# Editing a minibinder against a Lysobacter phosphodiesterase

The target is RNA 2',3'-cyclic phosphodiesterase from Lysobacter.

Target sequence: MPSSDSTAQPGRTGHSVVPARGVQRLFFALWPDEATRMAIHAEAMRLQQARAPGGRWIDRHRYHMTLQFLGDFASVPPSLMGAALAAGGHVRAPAFEFVLDVAGSFGKLWWLGCDAMPDGLALLWQQLGAALESQGVRPRSEHGLTPHVTVMRHGDRALRATPIAPLPWAVSRFVLIRSEQGARNAYDLLGQWPLGKA

Starting binder: NKKKKKKKKLKKQLKKMYKELFKAMRQFQDAYEKLQKKGGKTKKGKKKQEKQEEELFRQFQKAQSEFWAEAGKLLEKMQQ

The predicted pose of the binder on its target:
């Protein structure tokens, strides 16, 4: 039975378990610039007003797209953190444009995503996975990636994929994040790396 | 040149494969919505619904895994 264990968040149906207080989560992500965050927020507000699903709408400063989930921990081991940082430094993937043009859901979790996978995103995901493996780190995303930016959790219904006004996102870097349940603004950017010339 | 043409062809194939994953995601969303409309209020009915939702999720995860297994092969060829 898949549940809210240590596996990646994408694909969870209907329910999301909030980690216990103090649990640290480690993951690589795409981190939108401020203009992109404002555009995502505007679309989230439009959906909220048009559909009124209730739920907990994600704060603008927390928007991201997870690339590789590394796990939940009582405290992130320093050796894991070091290996993850080293893996990030080995990636040589090109920059790319990521267009968010679909709103959809995994159960009662709503997201913005895409109906066409950018080549650059697929390449980045694969290279990062390989770099992590070379550092002895096994990502927890055993089923892979479905690109999405979560905008609401724990609503009252699913959202069938529907077109939205295209929202271009120039992706020029990726980050390593540590989050901690219960702490205000608990997303710590532990590292960031530029993507190469496209 | 041959390398640039090969890379372009592989990118086109990757796009086609993702269309199939996206279709699977839509099918999951449709099936999930139907389960929500038919969901029972009893403990037994809710447990049965949860099992059905888990099976739908597993079917989508299988499609996701299949996409990345094949995409990995294409991406390796693009790097040669």
């Amino acid at each position: 039975m898949p549940s809210s264990d240590s596996t990646a968040q994408p694909g969870r149906t209907g329910h999301s378990v909030v980690p216990a207080r103090g649990v640290q989560r480690l993951f690589f992500a795409l981190w939108p610039d401020e203009a992109t965050r404002m555009a995502i927020h505007a679309e989230a507000m439009r959906l909220q007003q048009a559909r009124a699903p209730g739920g907990r709408w994600i704060d603008r400063h927390r928007y991201h797209m997870t690339l590789q989930f590394l796990g939940d921990f009582a405290s992130v081991p320093p050796s894991l953190m070091g290996a993850a940082l080293a893996a990030g430094g080995h990636v040589r993937a090109p920059a790319f444009e990521f267009v968010l043009d679909v709103a959809g859901s995994f159960g009662k979790l709503w997201w913005l995503g895409c109906d066409a996978m950018p080549d650059g995103l697929a390449l980045l995901w694969q290279q990062l996975g390989a770099a992590l493996e070379s550092q002895g780190v096994r990502p927890r995303s055993e089923h892979g990636l479905t690109p999405h930016v979560t905008v609401m959790r724990h609503g009252d219904r699913a959202l069938r994929a529907t077109p939205i006004a295209p929202l271009p996102w120039a992706v020029s870097r990726f980050v390593l994040i540590r989050s901690e349940q219960g702490a205000r603004n608990a997303y710590d950017l532990l590292g960031q790396w530029p993507l190469g010339k496209a | 040149n041959k390398k640039k043409k090969k890379k372009k062809k592989l990118k086109k194939q990757l796009k086609k494969m993702y269309k199939e994953l996206f279709k699977a995601m839509r099918q999951f969303q449709d099936a999930y919505e139907k389960l929500q409309k038919k969901g029972g209020k009893t403990k037994k009915g809710k447990k049965k619904q949860e099992k059905q939702e888990e099976e739908l999720f597993r079917q989508f995860q299988k499609a996701q895994s299949e996409f990345w297994a094949e995409a990995g092969k294409l991406l390796e060829k693009m790097q040669q």

All structures and binding outcomes here are computed, not measured.

## Round 1

With p.Met25Val and p.Gln79Leu, the binder is predicted to bind more tightly and becomes the baseline. On helix 1, Val25 keeps methionine's contact with target Trp111, and binder Phe22 now reaches that ring too. On helix 2, Leu79 only grazes target Leu123, where glutamine packed. A compact side chain may let helix 1 settle closer, but neither edit is tested alone.

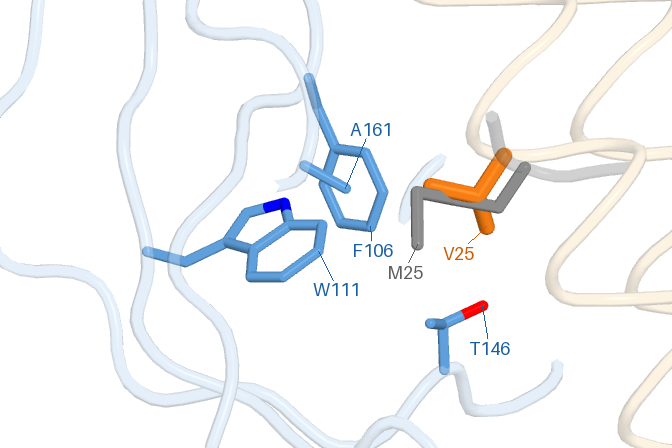
Binder edit p.Met25Val near target Trp111 and Thr146, with the old side chain gray, the new one orange and target residues blue. In every panel, a dashed line is a polar contact in that particular model; a bond that most other predictions lack is treated as absent in the text.

## Round 2

The pair p.Gln29Tyr and p.Glu50Arg is predicted to be strongly deleterious. No reliable pose emerges. Binder Gln29 hydrogen-bonds to the backbone of target Ser105 and Ala161, while Glu50 has no steady contact. A bulky ring probably cannot replace that amide, though the charge reversal may also matter.

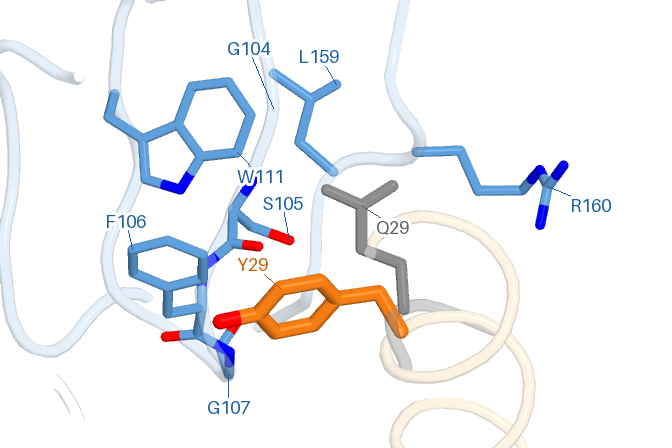
Edit p.Gln29Tyr, laid onto the baseline pose, near target Ser105 and Arg160.

## Round 3

Together, p.Lys62Arg, p.Ser65Ala, p.Leu75Ile and p.Leu79Gln are predicted to be neutral, so the baseline stays. Binder positions 62 and 65 contribute little contact before or after. Ile75 keeps target Ala122 and Gln126 while trading Trp125 for Leu123, against which the restored Gln79 also packs. This end of helix 2 appears tolerant.

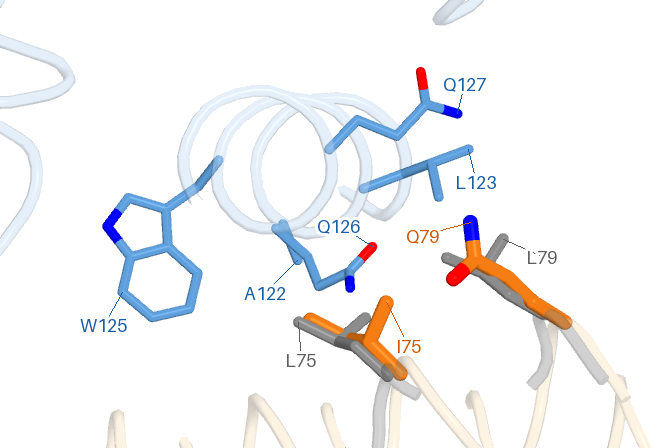
Edits p.Leu75Ile and p.Leu79Gln near target Ala122, Leu123 and Gln126.

## Round 4

A variant carrying p.Tyr18Trp, p.Phe22Met, p.Tyr32Phe and p.Leu75Ile is predicted to bind much worse. Binder Trp18 stays on the same target loop, but its backbone hydrogen bond moves from Cys114 to Asp115. Met22 loses phenylalanine's packing against target Val102, Trp111 and Ala161. Phe32 keeps its contacts and Ile75 was tolerated earlier, so suspicion falls on positions 18 and 22.

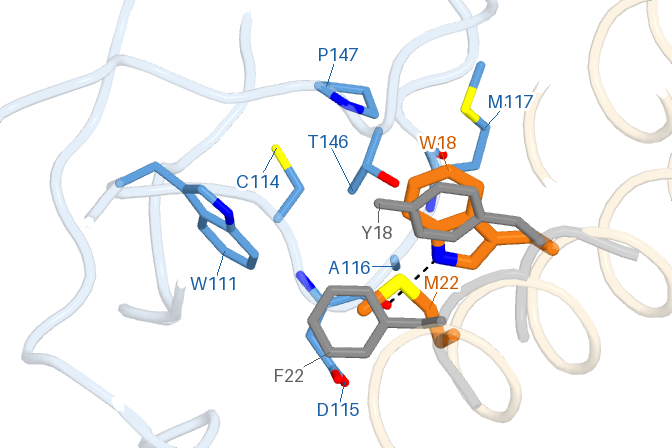
Edits p.Tyr18Trp and p.Phe22Met near target Trp111, Cys114 and Asp115.

## Round 5

Combining p.Phe22Gln, p.Asp30Asn, p.Glu53Ser and p.Glu76Asp gives a design predicted to bind far more weakly. Its placement is uncertain. The edits put a polar amide at the binder's hydrophobic position 22 and remove Asp30's salt bridge to target Arg160. Either could contribute, whereas the two replaced glutamates had little or no contact.

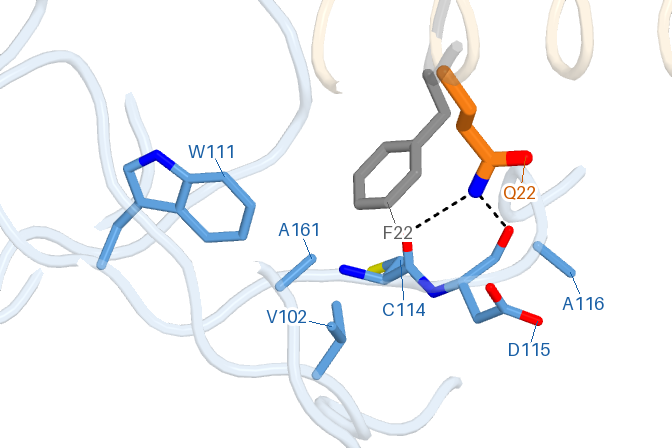
Edit p.Phe22Gln near target Val102, Trp111 and Ala161.

## Round 6

The set p.Phe22Leu, p.Gln36Glu, p.Glu50Gly and p.Phe60Gln is predicted to bind about as well as the baseline, which is retained. The pose shifts: binder Leu22 leaves the hydrophobic patch for target Asp115, while Gln60 still packs against target Phe106. Binder Glu36 hydrogen-bonds to the backbone of target Ala158, and Glu53 gains a salt bridge to target Lys108. These polar gains may offset the lost packing.

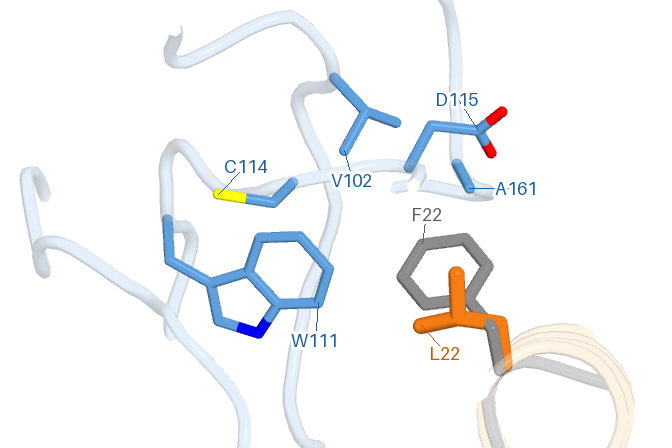
Edit p.Phe22Leu near target Val102, Trp111 and Asp115.

## Round 7

Edits p.Tyr18Val and p.Gln36Glu are predicted to be highly deleterious. The binder finds no dependable position. Valine can neither span target Asp115, Ala116, Met117 and Pro147 as tyrosine does nor supply its hydrogen bond to Cys114. It is the likelier cause, since Glu36 appeared in a neutral variant.

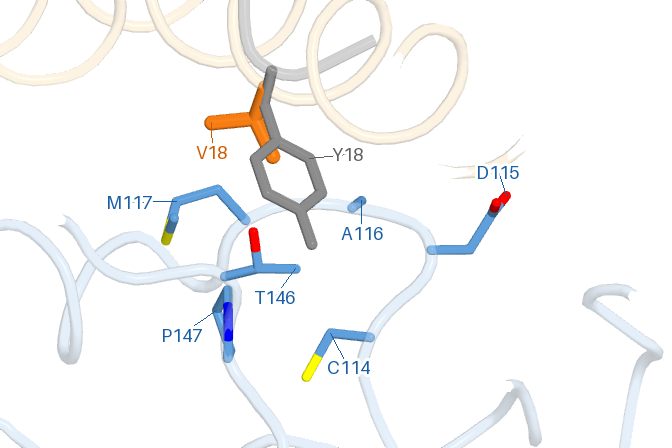
Edit p.Tyr18Val, laid onto the baseline pose, near target Cys114, Met117 and Pro147.

## Round 8

With p.Gln29Glu and p.Gln36Glu, the design is predicted to bind much more weakly. Binder Glu29 retains the modelled contacts of glutamine, and Glu36 gains a bond to the backbone of target Ala158. Helix 2 loses a backbone bond to target Thr146 and some packing on Met117. These small changes do not readily explain so large a drop.

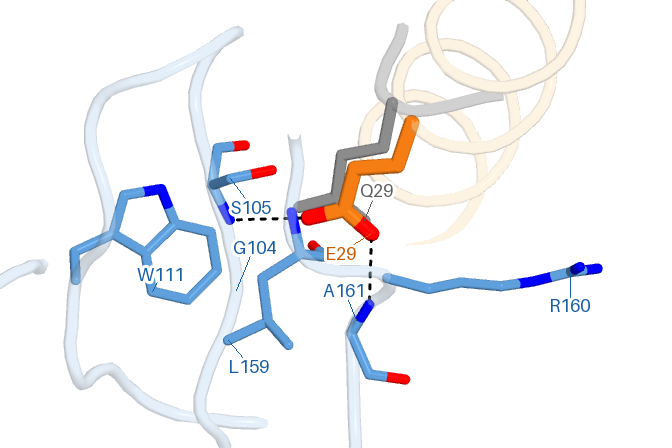
Edit p.Gln29Glu near target Ser105, Arg160 and Ala161.

## Round 9

The combination p.Tyr18Trp, p.Arg26Tyr, p.Phe28His and p.Leu75Val is predicted to bind far worse. In a shifted pose, binder Trp18 moves toward target Ala122 and Trp125, and Phe22 leaves its patch. Tyr26 trades a salt bridge with target Asp115 for a hydrogen bond to Arg160. His28 only brushes target Phe106, and Val75 loses target Ala122. No single loss can be blamed.

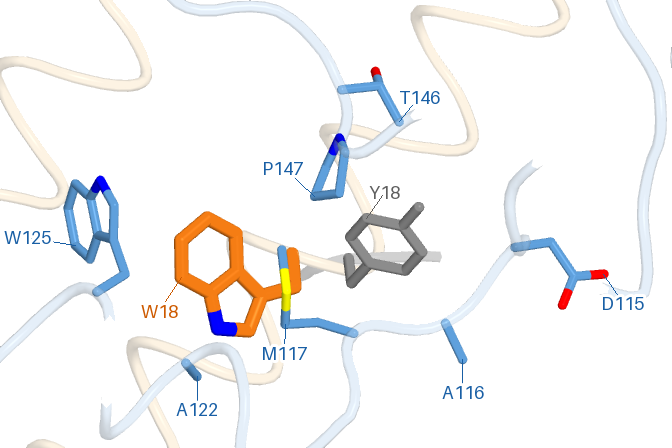
Edit p.Tyr18Trp near target Met117, Ala122 and Trp125.

## Round 10

Introducing p.Lys15Met, p.Arg26Tyr, p.Tyr32Glu and p.Glu76Met is predicted to be severely deleterious. No convincing complex forms. The binder gives up Arg26's salt bridge and the Tyr32 ring that lay against target Gly107 and Lys108. Those losses probably outweigh the changes at positions 15 and 76, which hardly reach the target.

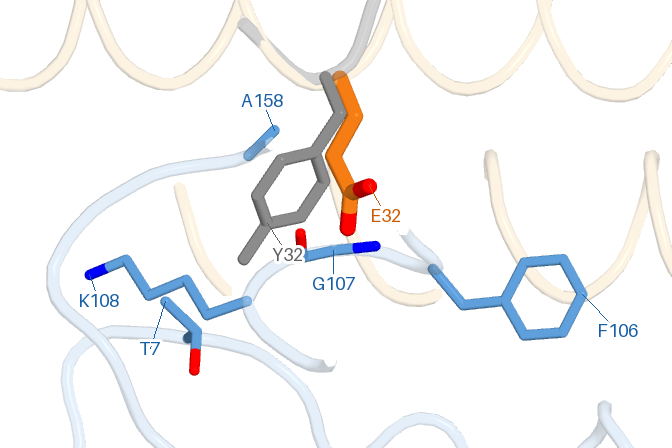
Edit p.Tyr32Glu, laid onto the baseline pose, near target Gly107 and Lys108.

## Round 11

After p.Leu14Gln and p.Glu50Ala, the binder is predicted to bind much worse. Its pose is unresolved, which the contacts do not explain: binder Leu14 only skims target Ala122, and Glu50 makes no lasting contact. Leucine might help hold the two helices together.

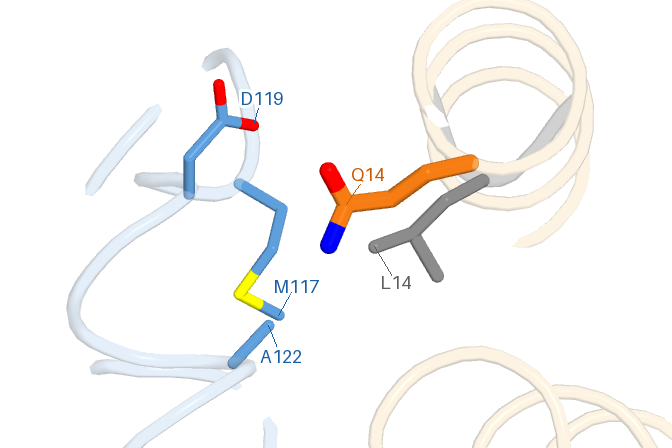
Edit p.Leu14Gln, laid onto the baseline pose, near target Met117 and Ala122.

## Round 12

The edits p.Tyr18Leu, p.Val25Met, p.Glu53Tyr and p.Leu75Ile yield a design predicted to bind far more weakly. It lands on a different surface, with binder Leu18 against target Val99, Pro166 and Pro168, and Tyr53 bonded to target Glu34. Losing the Tyr18 hydrogen bond while enlarging position 25 may disfavor the original site.

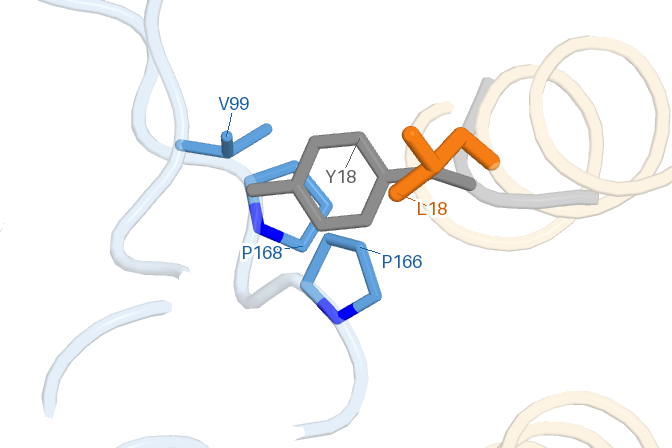
Edit p.Tyr18Leu near target Val99, Pro166 and Pro168, with the old binder laid onto the new pose.

## Round 13

Taken together, p.Asn1Ser, p.Tyr18Trp, p.Phe22Met and p.Gly40Pro are predicted to be strongly deleterious. No pose can be trusted. The changes at binder positions 18 and 22 repeat those of round 4, strengthening the case against that pair. The other two lie in loops without steady target contact, although proline could distort the turn between the helices.

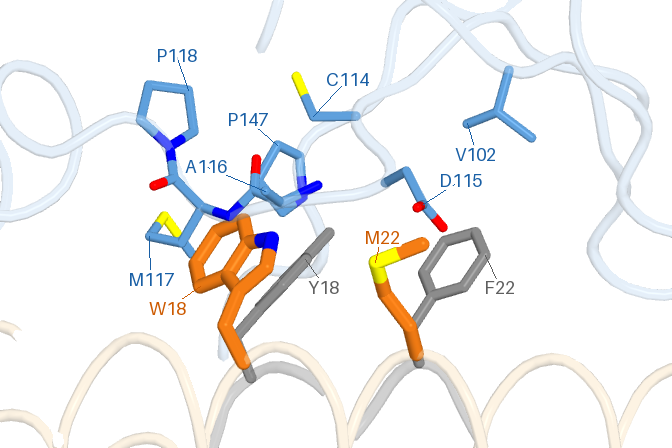
Edits p.Tyr18Trp and p.Phe22Met, laid onto the baseline pose, near target Val102, Cys114 and Met117.

## Round 14

A design with p.Glu50Gln, p.Ser65Asn, p.Trp68Val and p.Glu76Leu is predicted to bind far worse. It lacks a well-defined pose. Binder Trp68 packs against target Met117, Trp125, Gly144 and Leu145 and hydrogen-bonds to the Leu145 backbone. Valine offers neither that broad surface nor the ring NH, making it the probable cause among otherwise peripheral edits.

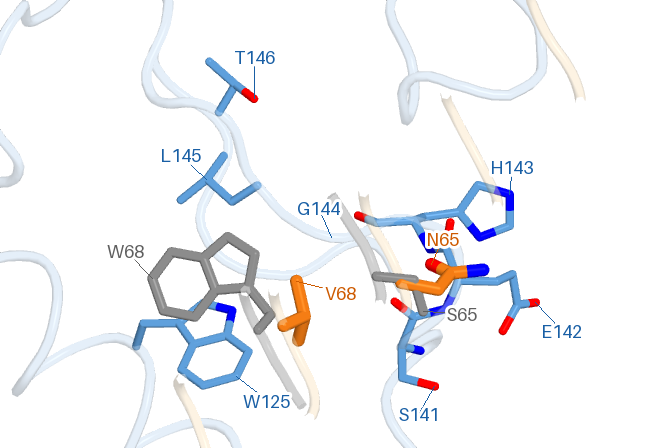
Edits p.Trp68Val and p.Ser65Asn, laid onto the baseline pose, near target Trp125, Glu142 and Leu145.

## Round 15

The pair p.Tyr18Ser and p.Asp30Phe is predicted to be neutral, leaving the baseline in place. Binder Ser18 keeps only target Met117, but Phe22 leaves its own patch to cover target Ala116, Met117 and Pro147, perhaps standing in for tyrosine. Phe30 replaces the salt bridge to target Arg160 with packing. Neither Tyr18 nor that bridge is therefore indispensable in these models.

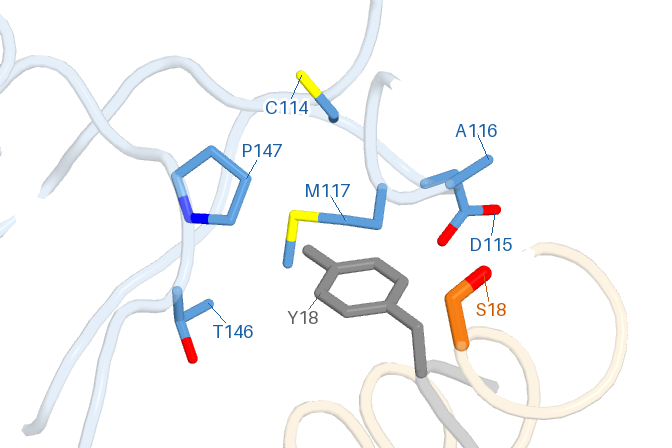
Edit p.Tyr18Ser near target Ala116, Met117 and Pro147.

## Round 16

With p.Glu54Asp, p.Phe57Tyr, p.Gln64Asn and p.Leu75Val, all on helix 2, the binder is predicted to bind better and becomes the baseline. Asn64 keeps both hydrogen bonds to target Thr146 and adds packing against Leu145. Val75 trades target Trp125 for Leu123, while Asp54 and Tyr57 touch the target less than their predecessors. Binder Leu14 now reaches target Met117, and Tyr18 packs against target Cys114 and Thr146. Shorter side chains may allow a closer fit, though no edit is isolated.

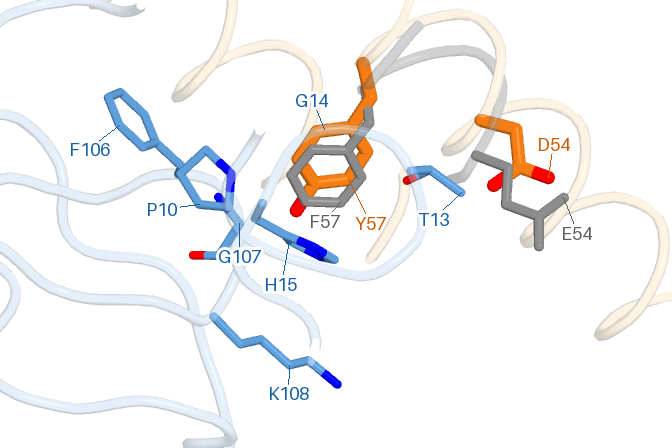
Edits p.Phe57Tyr and p.Glu54Asp near target Pro10, Thr13 and Phe106.

## Round 17

The variant with p.Lys9Glu, p.Phe22Lys, p.Gln29Glu and p.Asn64Gln is predicted to bind much more weakly. Binder Lys22 abandons the hydrophobic patch for a salt bridge with target Asp115. Glu29 finds bonds to target Ser105 and Gly107 but loses Ala161, and Gln64 loses the backbone bond to target Thr146. Position 9 remains out of contact. The new polar interactions apparently cannot replace those lost.

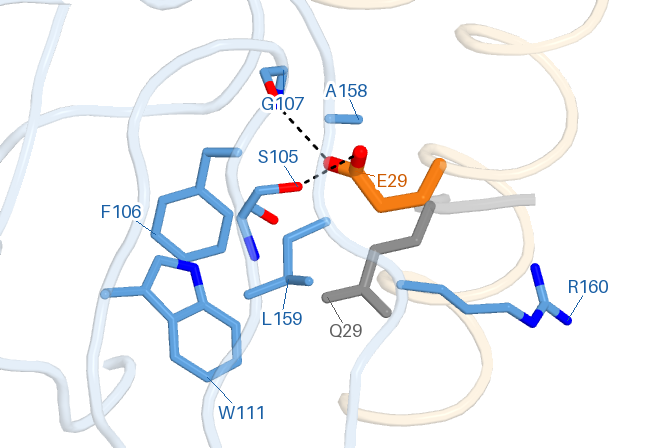
Edit p.Gln29Glu near target Ser105, Gly107 and Arg160.

## The best design

The round 16 design is best overall and is predicted to bind far more tightly than the start, with a confidently modelled interface. It carries p.Met25Val, p.Glu54Asp, p.Phe57Tyr, p.Gln64Asn, p.Leu75Val and p.Gln79Leu.

Final binder: NKKKKKKKKLKKQLKKMYKELFKAVRQFQDAYEKLQKKGGKTKKGKKKQEKQEDELYRQFQKANSEFWAEAGKLVEKMLQ

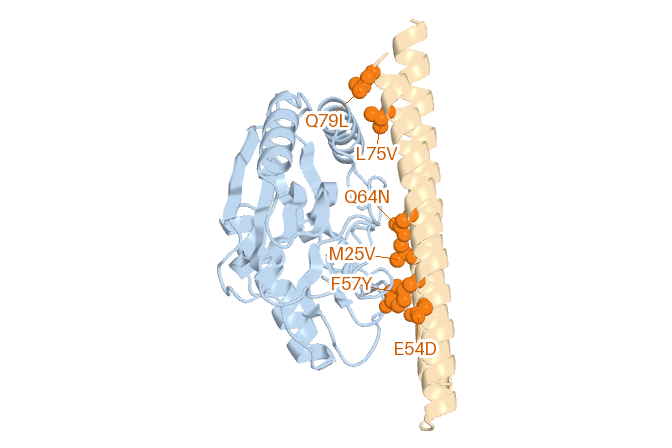
The final complex, with the target pale blue, the binder pale orange and side chains that differ from the start as orange spheres.

## What this target wants

On binder helix 1, the predictions favor Tyr18 along the target's Cys114–Met117 loop, with Phe22 and a compact Val25 against target Trp111. They favor a neutral amide at binder position 29, bonded to the backbone of target Ser105 and Ala161. Binder Phe28 and Tyr32 cover the target's Phe106–Lys108 stretch, while Arg26 and Asp30 complement target Asp115 and Arg160.

On helix 2, they favor Trp68 against target Met117 and Trp125, a short amide at 64 for target Thr146, and an aliphatic residue at 75 near target Ala122 and Leu123.

The predictions disfavor tryptophan, valine or leucine at binder position 18, methionine, glutamine or lysine at 22, tyrosine or glutamate at 29, and valine at 68. Each was tested only alongside other edits. Ser18 and Leu22 are tolerated in variants whose neighboring contacts rearrange, but neither variant brings a predicted gain.